Some protein surfaces offer a binder an obvious greasy pocket. This one does not: the site mixes acids, lysines and small polar residues, with only a few hydrophobic or aromatic side chains between them. A binder has to satisfy the charges without burying them unpaired, and still find enough nonpolar surface to hold on to.

The target is the antidote epsilon protein from Gardnerella vaginalis, possibly just one domain of it. Epsilon antidotes are known for neutralizing zeta toxins.

Target sequence: MFGLFNSFRKSSSGNTLSSLDNYRLTLGIELFKERGAAVLGRLHRYQKKRNISIDDDSNPSIQASNKLSDLVNTKVYCISSFDELKKFNQQLDNVEKSFLKS

The binder is a nanobody, numbered here sequentially along the chain rather than by an antibody scheme.

Starting nanobody: QVKLEESGGGSVQTGGSLRLTCAASGRTSDILIMGWFRQAPGKEREFVSGIRRNGIPSGYADSVKGRFTISRDNAKNTVDLQMNSLKPEDTAIYYCAAEGWDGGSPYGYPYQYWGQGTQVTVSS

In silico complex, binder last:
């Protein structure tokens, strides 16, 4: 059972979501956080197996993990719409396709 | 392991400033993002700001944008939160948090390491 919170989030335009939609968005955000952390961990293991330096900012997998880390660790707390959540989940899909299925 | 210690908390009047510092020790070479969270009495812990390993801020909560600035000193293994134009609603316990690249615990929640917290009180 999740420790869901009764907070209201505004859309990007400032409109207030209904109580039910706000609950659904909160649940979706929690699922994104869990999946996002798992994908990020898999990407970190990918990098370590290949001896990619954590400081190699030109390496595509490091660039991807930096962007993903921003999403999962920071921008996730600012999601205010289902459209934003969908875009965030698509970025997880892209990382999996590019690095973790190859 | 990584250990985080916050300092710089205290009491100020509305409009005042405080600077929080988070000092990291232990296996600090694998720290990726560090960040600040806060928790006011009776409220849930909320994100304040985060900063990448390369010193580029990853973001700020809308409620603090333009007033708070996060910065990182890799030589000292510290992250600072400069808090200006403080308001009573900024009153909270402020926690430092960090994500490690060590591959040890990436699941569930992004931040694995947390400090004990430092109290910030802003009076009217």
């Amino acid at each position: 059972m999740f420790g869901l919170f009764n907070s209201f989030r505004k859309s990007s335009s400032g409109n207030t979501l209904s109580s039910l939609d706000n609950y659904r968005l909160t649940l979706g955000i929690e699922l994104f956080k869990e999946r996002g952390a798992a994908v990020l961990g898999r990407l970190h293991r990918y990098q370590k197996k290949r001896n990619i330096s954590i400081d190699d900012d030109s390496n595509p997998s490091i660039q991807a993990s930096n962007k993903l880390s921003d999403l999962v660790n920071t921008k996730v707390y600012c999601i205010s719409s289902f459209d934003e959540l969908k875009k965030f989940n698509q970025q997880l899909d892209n990382v999996e396709k590019s690095f973790l299925k190859s | 392991q990584v250990k985080l210690e916050e300092s710089g908390g205290g009491s100020v009047q509305t409009g005042g400033s405080l600077r929080l510092t988070c000092a990291a020790s232990g296996r600090t070479s694998d720290i990726l993002i560090m960040g600040w969270f806060r928790q006011a009495p009776g409220k849930e812990r909320e994100f304040v700001s985060g900063i990448r390993r390369n010193g580029i801020p990853s973001g700020y909560a809308d409620s603090v944008k333009g007033r708070f600035t996060i910065s990182r000193d890799n030589a000292k293994n510290t992250v600072d939160l400069q808090m200006n134009s403080l308001k009573p609603e900024d009153t909270a316990i402020y926690y430092c948090a960090a994500e490690g690249w060590d591959g040890g615990s990436p699941y569930g929640y992004p931040y694995q390491y947390w400090g004990q917290g430092t109290q910030v009180t802003v009076s009217s």

Every structure and every binding effect below was computed by a model, not measured in a laboratory.

In the starting model, the binder's R52 and R53 formed salt bridges with the target's D70 and D55. Binder residues F37 and F47 packed on target Y77, while W101 and Y111, from the long CDR3 loop, covered H44 and N73. This design was the first baseline; each mutant was compared with the baseline of its moment.

R53F and P110L

The first mutant changed two binder loops. In CDR2, R53 packed on target I54 and paired with D55; in CDR3, P110 packed on V72 and N73. Phenylalanine replaced the arginine and leucine the proline. Together they were predicted to be strongly deleterious, and the baseline stayed. The model could not place the mutant reliably, so there were no new contacts to read. Losing the positive charge opposite D55 is a likely contributor, but the pair leaves the role of P110L open.

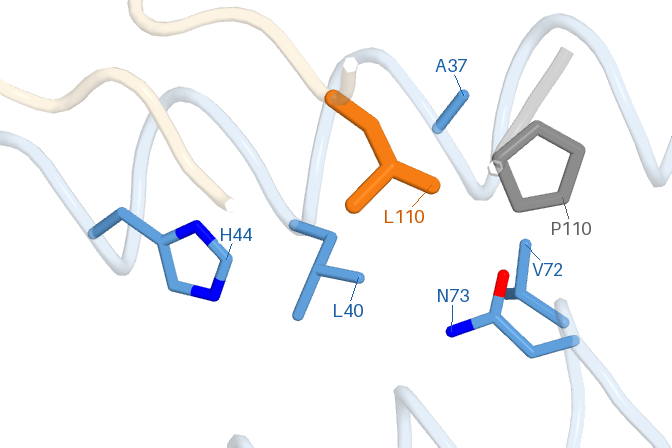
P110L, laid onto the earlier design's pose, with target residues A37, L40, H44, V72 and N73. Only one of the repeated predictions is pictured each time, with dashes for its possible hydrogen bonds; the text follows the consensus of the predictions, so the two can differ.

E99L

E99, in the binder's CDR3, hydrogen-bonded to target S69 and N73. Leucine cannot make those bonds with its side chain. Even so, the substitution was expected to help, and E99L became part of the baseline. L99 only grazed N73, so new contacts do not explain the gain. Perhaps an acid with no basic partner was costly to hold at the interface, and a neutral side chain avoided that cost.

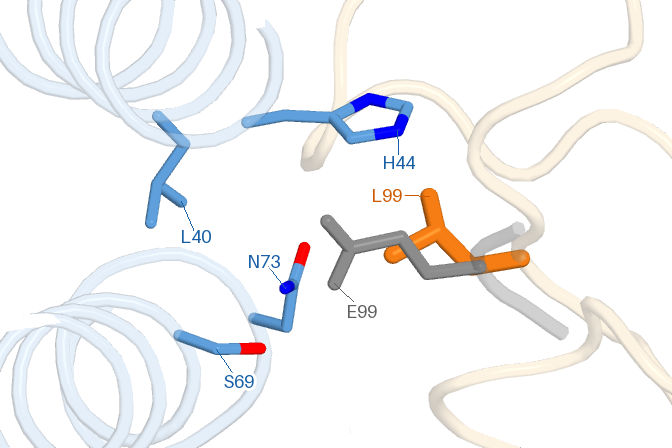
E99L, with target residues L40, H44, S69 and N73.

I33V and R52G

I33, in CDR1, lightly touched target S69 and N73. R52, in CDR2, packed on N66 and formed a salt bridge with D70. The mutant shortened the first to valine and cut the second back to glycine. The predicted effect was strongly negative, so neither substitution was kept. No trustworthy placement emerged. Glycine has no side chain to answer the charge of D70, which probably mattered, though I33V was not tested apart from it.

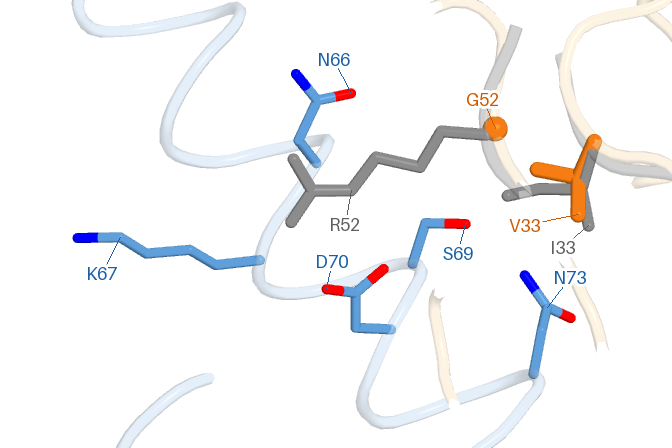
I33V and R52G, laid onto the earlier design's pose, with target residues N66, K67, S69, D70 and N73.

G59Q and G108Q

Two binder glycines became glutamines: G59 in CDR2, which lightly touched target T74, and G108 in CDR3, which did the same with A37 and N73. The modelled interaction became much weaker, and the baseline was unchanged. Once more the binder's position was uncertain. Glutamine is far bulkier than glycine, so crowding is a reasonable suspicion at either site, but the pair cannot say which.

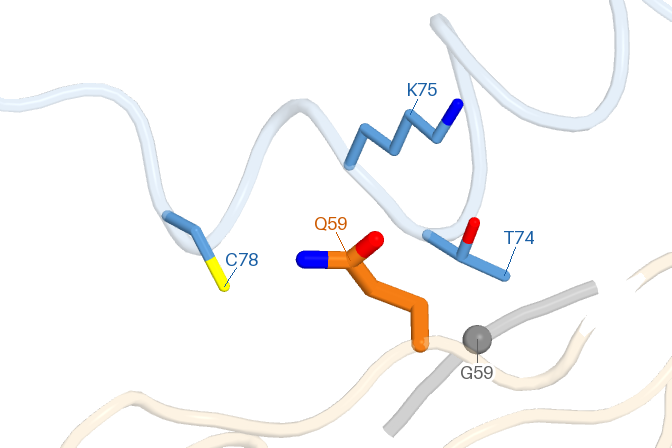
G59Q, with target residues T74, K75 and C78.

G103L

G103 sat in CDR3 without a lasting contact to the target. Replacing it with leucine was expected to hurt, and the glycine stayed. L103 found no steady partner either. Elsewhere, L99 gained packing on target N73 while Y109 lost its packing on K33. These shifts do not settle the matter; one possibility is that a bulkier residue limited the loop's freedom.

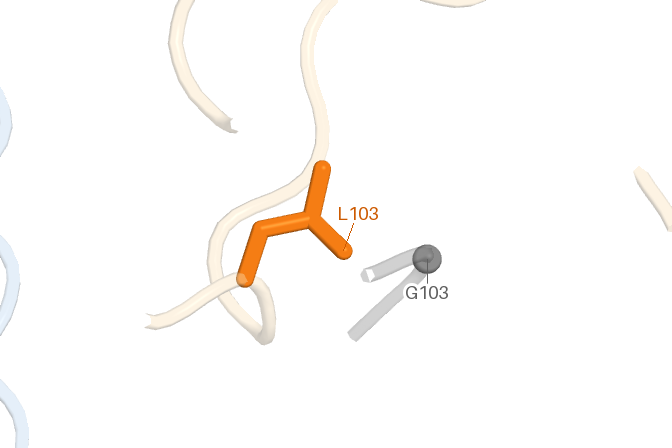
G103L, with the old binder laid onto the new pose; no target residue is close enough to be drawn.

Y109L

In the baseline, Y109 of CDR3 packed on target K33. This mutant swapped its aromatic ring for a smaller leucine. The substitution was predicted to be roughly neutral and was not carried forward. L109 held no steady contact, which suggests that the tyrosine's packing on K33 contributed little to the predicted binding.

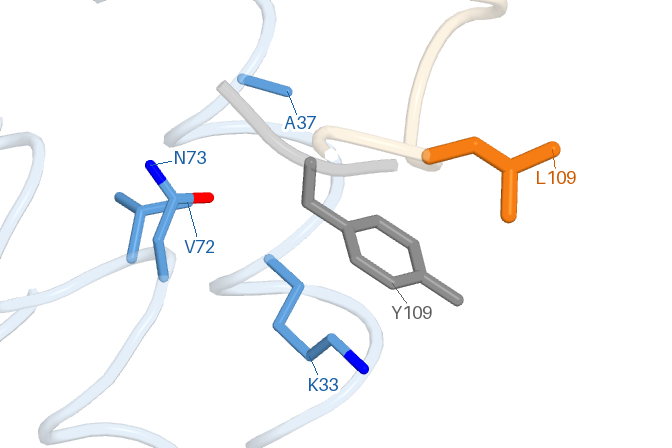
Y109L, with target residues K33, A37, V72 and N73.

S29E and Y107M

S29, in CDR1, brushed target I54, and Y107, in CDR3, packed on L40 and H44. They became glutamate and methionine. The modelled interaction stayed about as strong as before, and the baseline was retained. Neither new side chain kept a steady contact. The simplest inference is that these contacts were dispensable, although opposite effects from the two substitutions could also have cancelled.

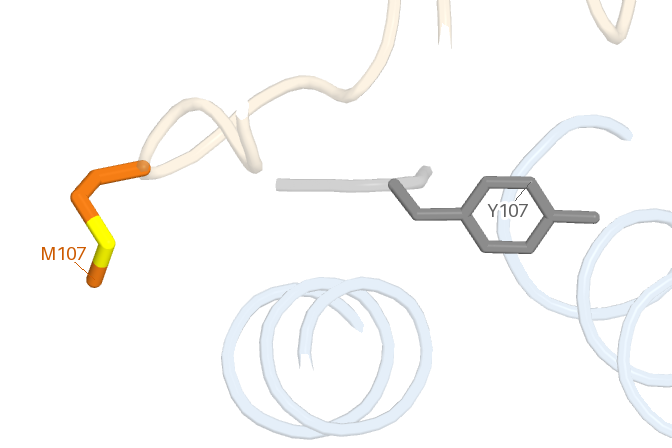
Y107M, with the old binder laid onto the new pose; no target residue is close enough to be drawn.

Y111L

Y111, near the end of CDR3, packed on target N73. Leucine here would keep some nonpolar bulk but remove both the aromatic ring and the hydroxyl. That single substitution was predicted to be severely deleterious, so Y111 remained. The model lost confidence in the binding mode altogether. Leucine apparently could not stand in for the tyrosine, though this mutant cannot separate the ring from the hydroxyl.

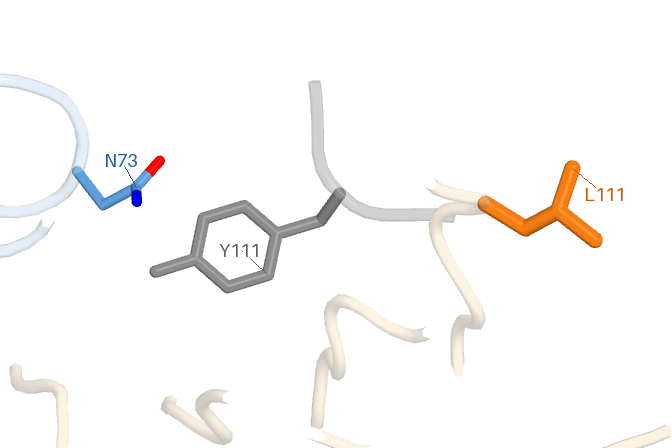
Y111L, laid onto the earlier design's pose, with target residue N73.

S58R and Y111F

This mutant kept a ring at position 111 but dropped its hydroxyl, while S58 in CDR2 became arginine. The serine had packed on target T74, and Y111 on N73. The pair was expected to hurt badly, and the baseline held. No dependable arrangement was found. Arginine is much larger than serine and may not have fitted beside T74; the share owed to Y111F is unknown.

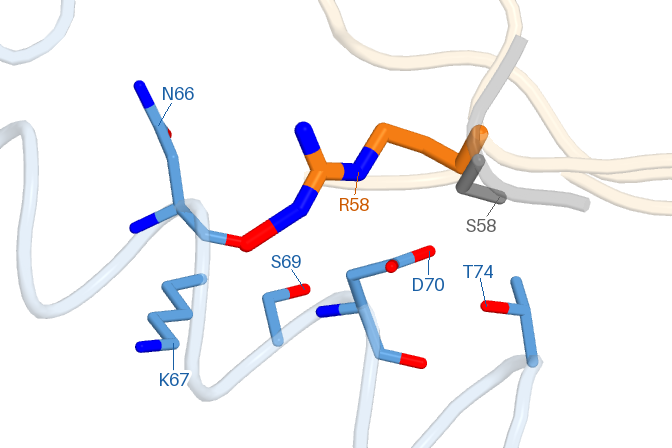
S58R, with target residues N66, K67, S69, D70 and T74.

I33V and S58Y

Valine returned at position 33, where isoleucine lightly touched target S69 and N73. It came this time with tyrosine in place of S58, the CDR2 residue packed on T74. The predicted effect was again strongly negative, and both original residues stayed. The complex could not be modelled with confidence. Tyrosine's bulk at position 58 is one plausible cause, but I33V could have contributed too.

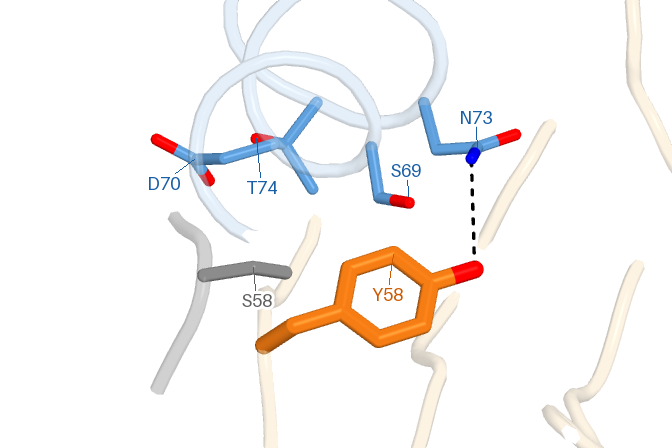
S58Y, with target residues S69, D70, N73 and T74.

Y107N and G108D

Two CDR3 neighbors changed together. Y107 packed on target L40 and H44, while G108 lightly touched A37 and N73; they became asparagine and aspartate. The modelled interaction got weaker, and the baseline did not move. Both positions lost their contacts. Y107M had lost the same tyrosine contacts without a clear penalty, so that loss alone is a poor explanation, and the pair does not reveal which substitution did the harm.

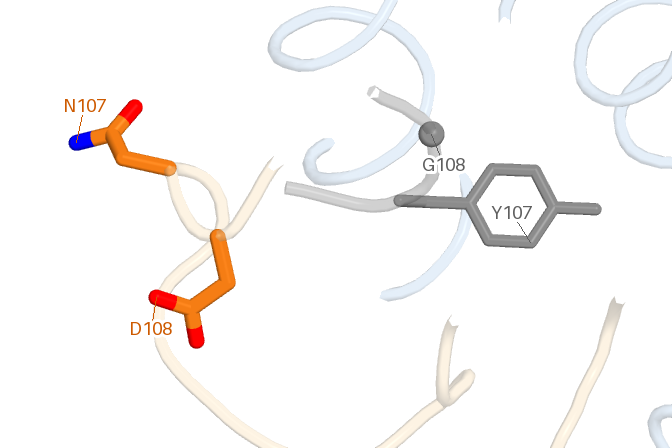
Y107N and G108D, with the old binder laid onto the new pose; no target residue is close enough to be drawn.

R52L

Here R52 changed alone. The arginine packed on target N66 and formed a salt bridge with D70; leucine offers nonpolar bulk without the charge. The substitution was predicted to be highly deleterious, and R52 stayed in the baseline. The model gave no reliable placement for L52. With no second substitution to blame, the lost charge pairing with D70 is the likeliest reason.

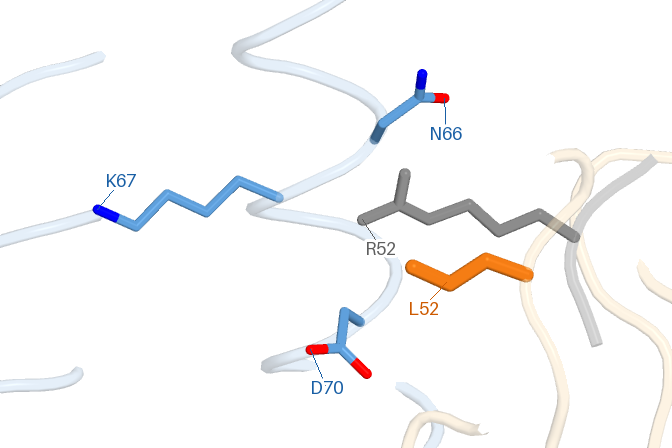
R52L, with target residues N66, K67 and D70.

R53L and Y107S

R53 packed on target I54 and paired with D55, while Y107 packed on L40 and H44. The mutant put leucine at the first position and serine at the second. It was expected to hurt greatly, so the baseline stood. Its binding mode was too uncertain to interpret. Leucine could not replace the charge facing D55, a probable factor, but the effect of Y107S was not isolated.

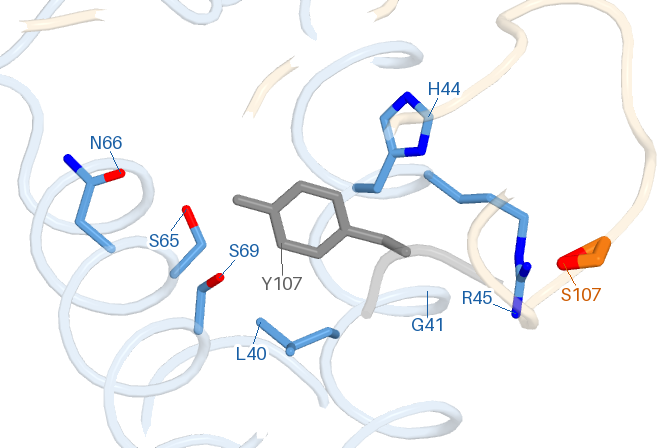
Y107S, laid onto the earlier design's pose, with target residues L40, G41, H44, R45, S65, N66 and S69.

G50T and G108R

G50, in CDR2, had no steady target contact, and G108, in CDR3, only brushed A37 and N73. Threonine and arginine took their places. The predicted effect was positive, and both substitutions joined the baseline. T50 gained a hydrogen bond to target T74, whereas R108 settled on no steady partner and W101 lost its packing on I54. The new polar contact may have helped, but the two substitutions were never separated.

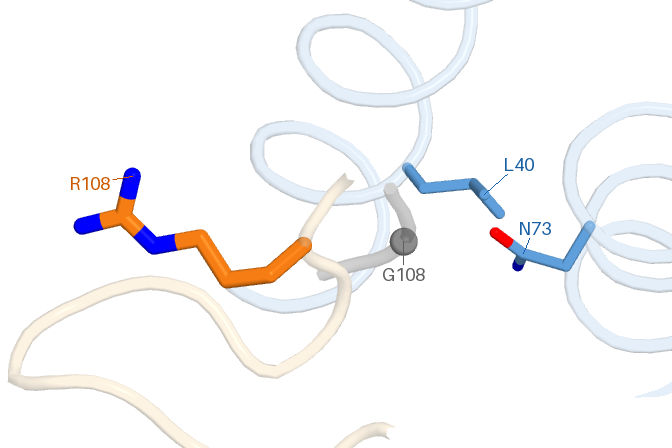
G108R, with target residues L40 and N73.

R53F

This time phenylalanine replaced R53 alone. The arginine still packed on target I54 and held its salt bridge with D55. The modelled interaction got much weaker, and R53 was retained. F53 had no dependable placement. An aromatic ring supplies bulk but no positive charge, so it probably could not make up for the lost pairing with D55.

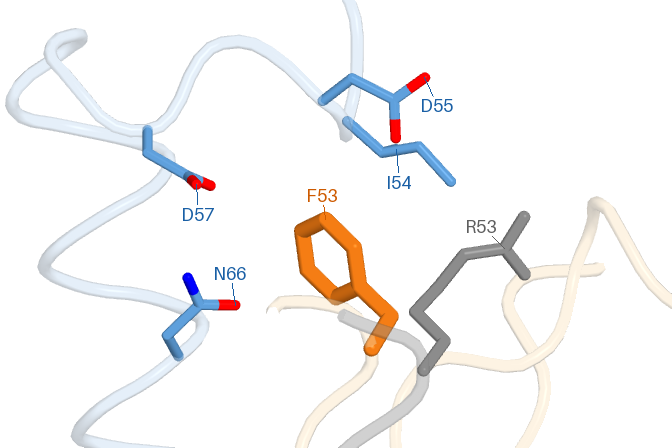
R53F, with target residues I54, D55, D57 and N66.

S58P and Y109K

In the updated baseline, S58 hydrogen-bonded to target D70 and packed on T74, while Y109 made no steady contact. Proline and lysine replaced them. The pair was predicted to be strongly deleterious and was not adopted. The model could not settle on a pose. Proline's rigidity may have disturbed CDR2, though the lysine was not tested alone.

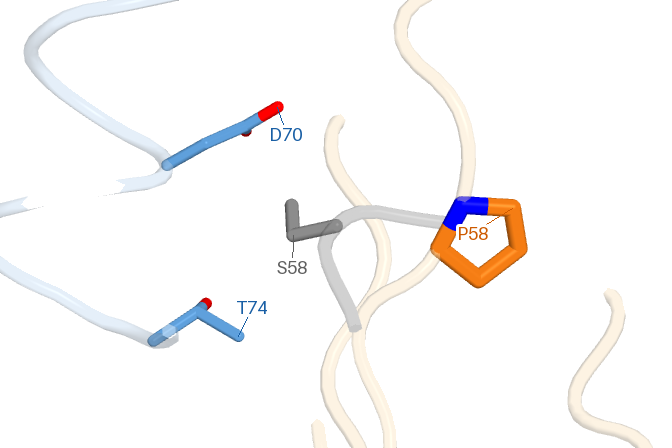
S58P, laid onto the earlier design's pose, with target residues D70 and T74.

S58A and W101Y

S58 still touched D70 and T74, and W101 of CDR3 packed on H44. Alanine trimmed the serine, and tyrosine replaced the tryptophan with a smaller aromatic. The mutant was expected to help, and both substitutions were carried forward. A58 kept the packing on T74 but lost the hydrogen bond to D70; Y101 still packed on H44. The pose shifted, and Y107 lost its contact with L40. A small residue at 58 and an aromatic one at 101 evidently suit the model, but the contacts do not explain the gain.

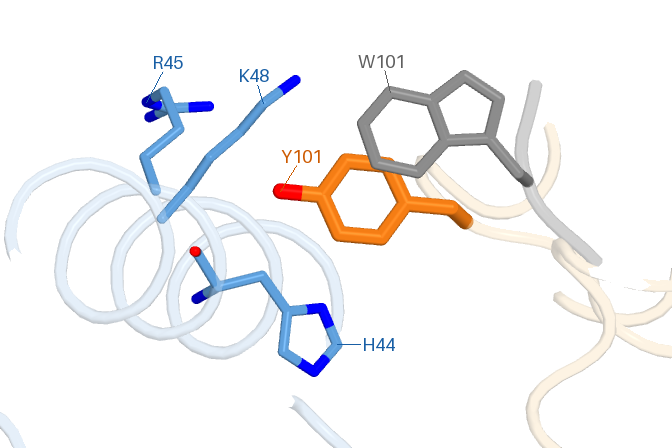
W101Y, with target residues H44, R45 and K48.

That mutant was the best design overall, carrying E99L, G50T, G108R, S58A and W101Y. It was predicted to bind far better than the starting nanobody, with moderate confidence in its interface.

Best design: QVKLEESGGGSVQTGGSLRLTCAASGRTSDILIMGWFRQAPGKEREFVSTIRRNGIPAGYADSVKGRFTISRDNAKNTVDLQMNSLKPEDTAIYYCAALGYDGGSPYRYPYQYWGQGTQVTVSS

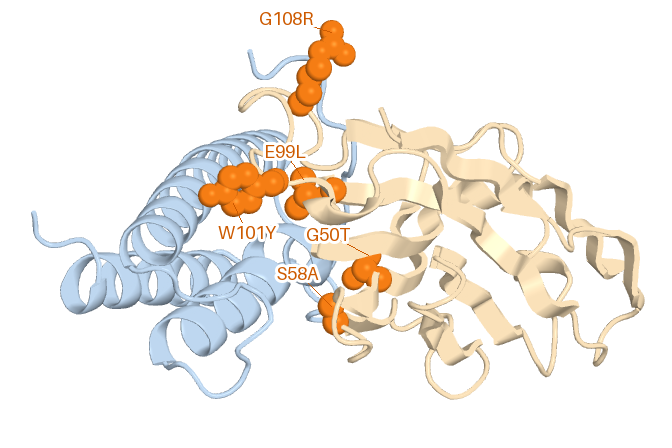
The whole complex, target pale blue and binder pale orange, with the side chains that differ from the start as orange spheres.

What this target wants from a binder

The predictions favor keeping two positive charges in CDR2: R52 facing target D70 and R53 facing D55. Uncharged replacements tested alone, R52L and R53F, were both expected to hurt badly. Y111 should stay a tyrosine against N73; leucine failed there by itself, while phenylalanine was tried only alongside S58R.

Position 58 appears to want a small side chain beside T74. Serine and alanine were tolerated, whereas arginine, tyrosine and proline appeared only in poor pairs. At position 101, an aromatic residue packed on H44 is favored, and position 99 is better neutral than acidic. Threonine at 50 can reach T74, but its benefit is tied to G108R. F37 and F47 supply nonpolar contact around Y77 and were never varied.

It seems wise to avoid leucine at G103 and to treat I33V with caution, since it was never tested alone. Y109 looks more forgiving: its swap to leucine was predicted to be neutral.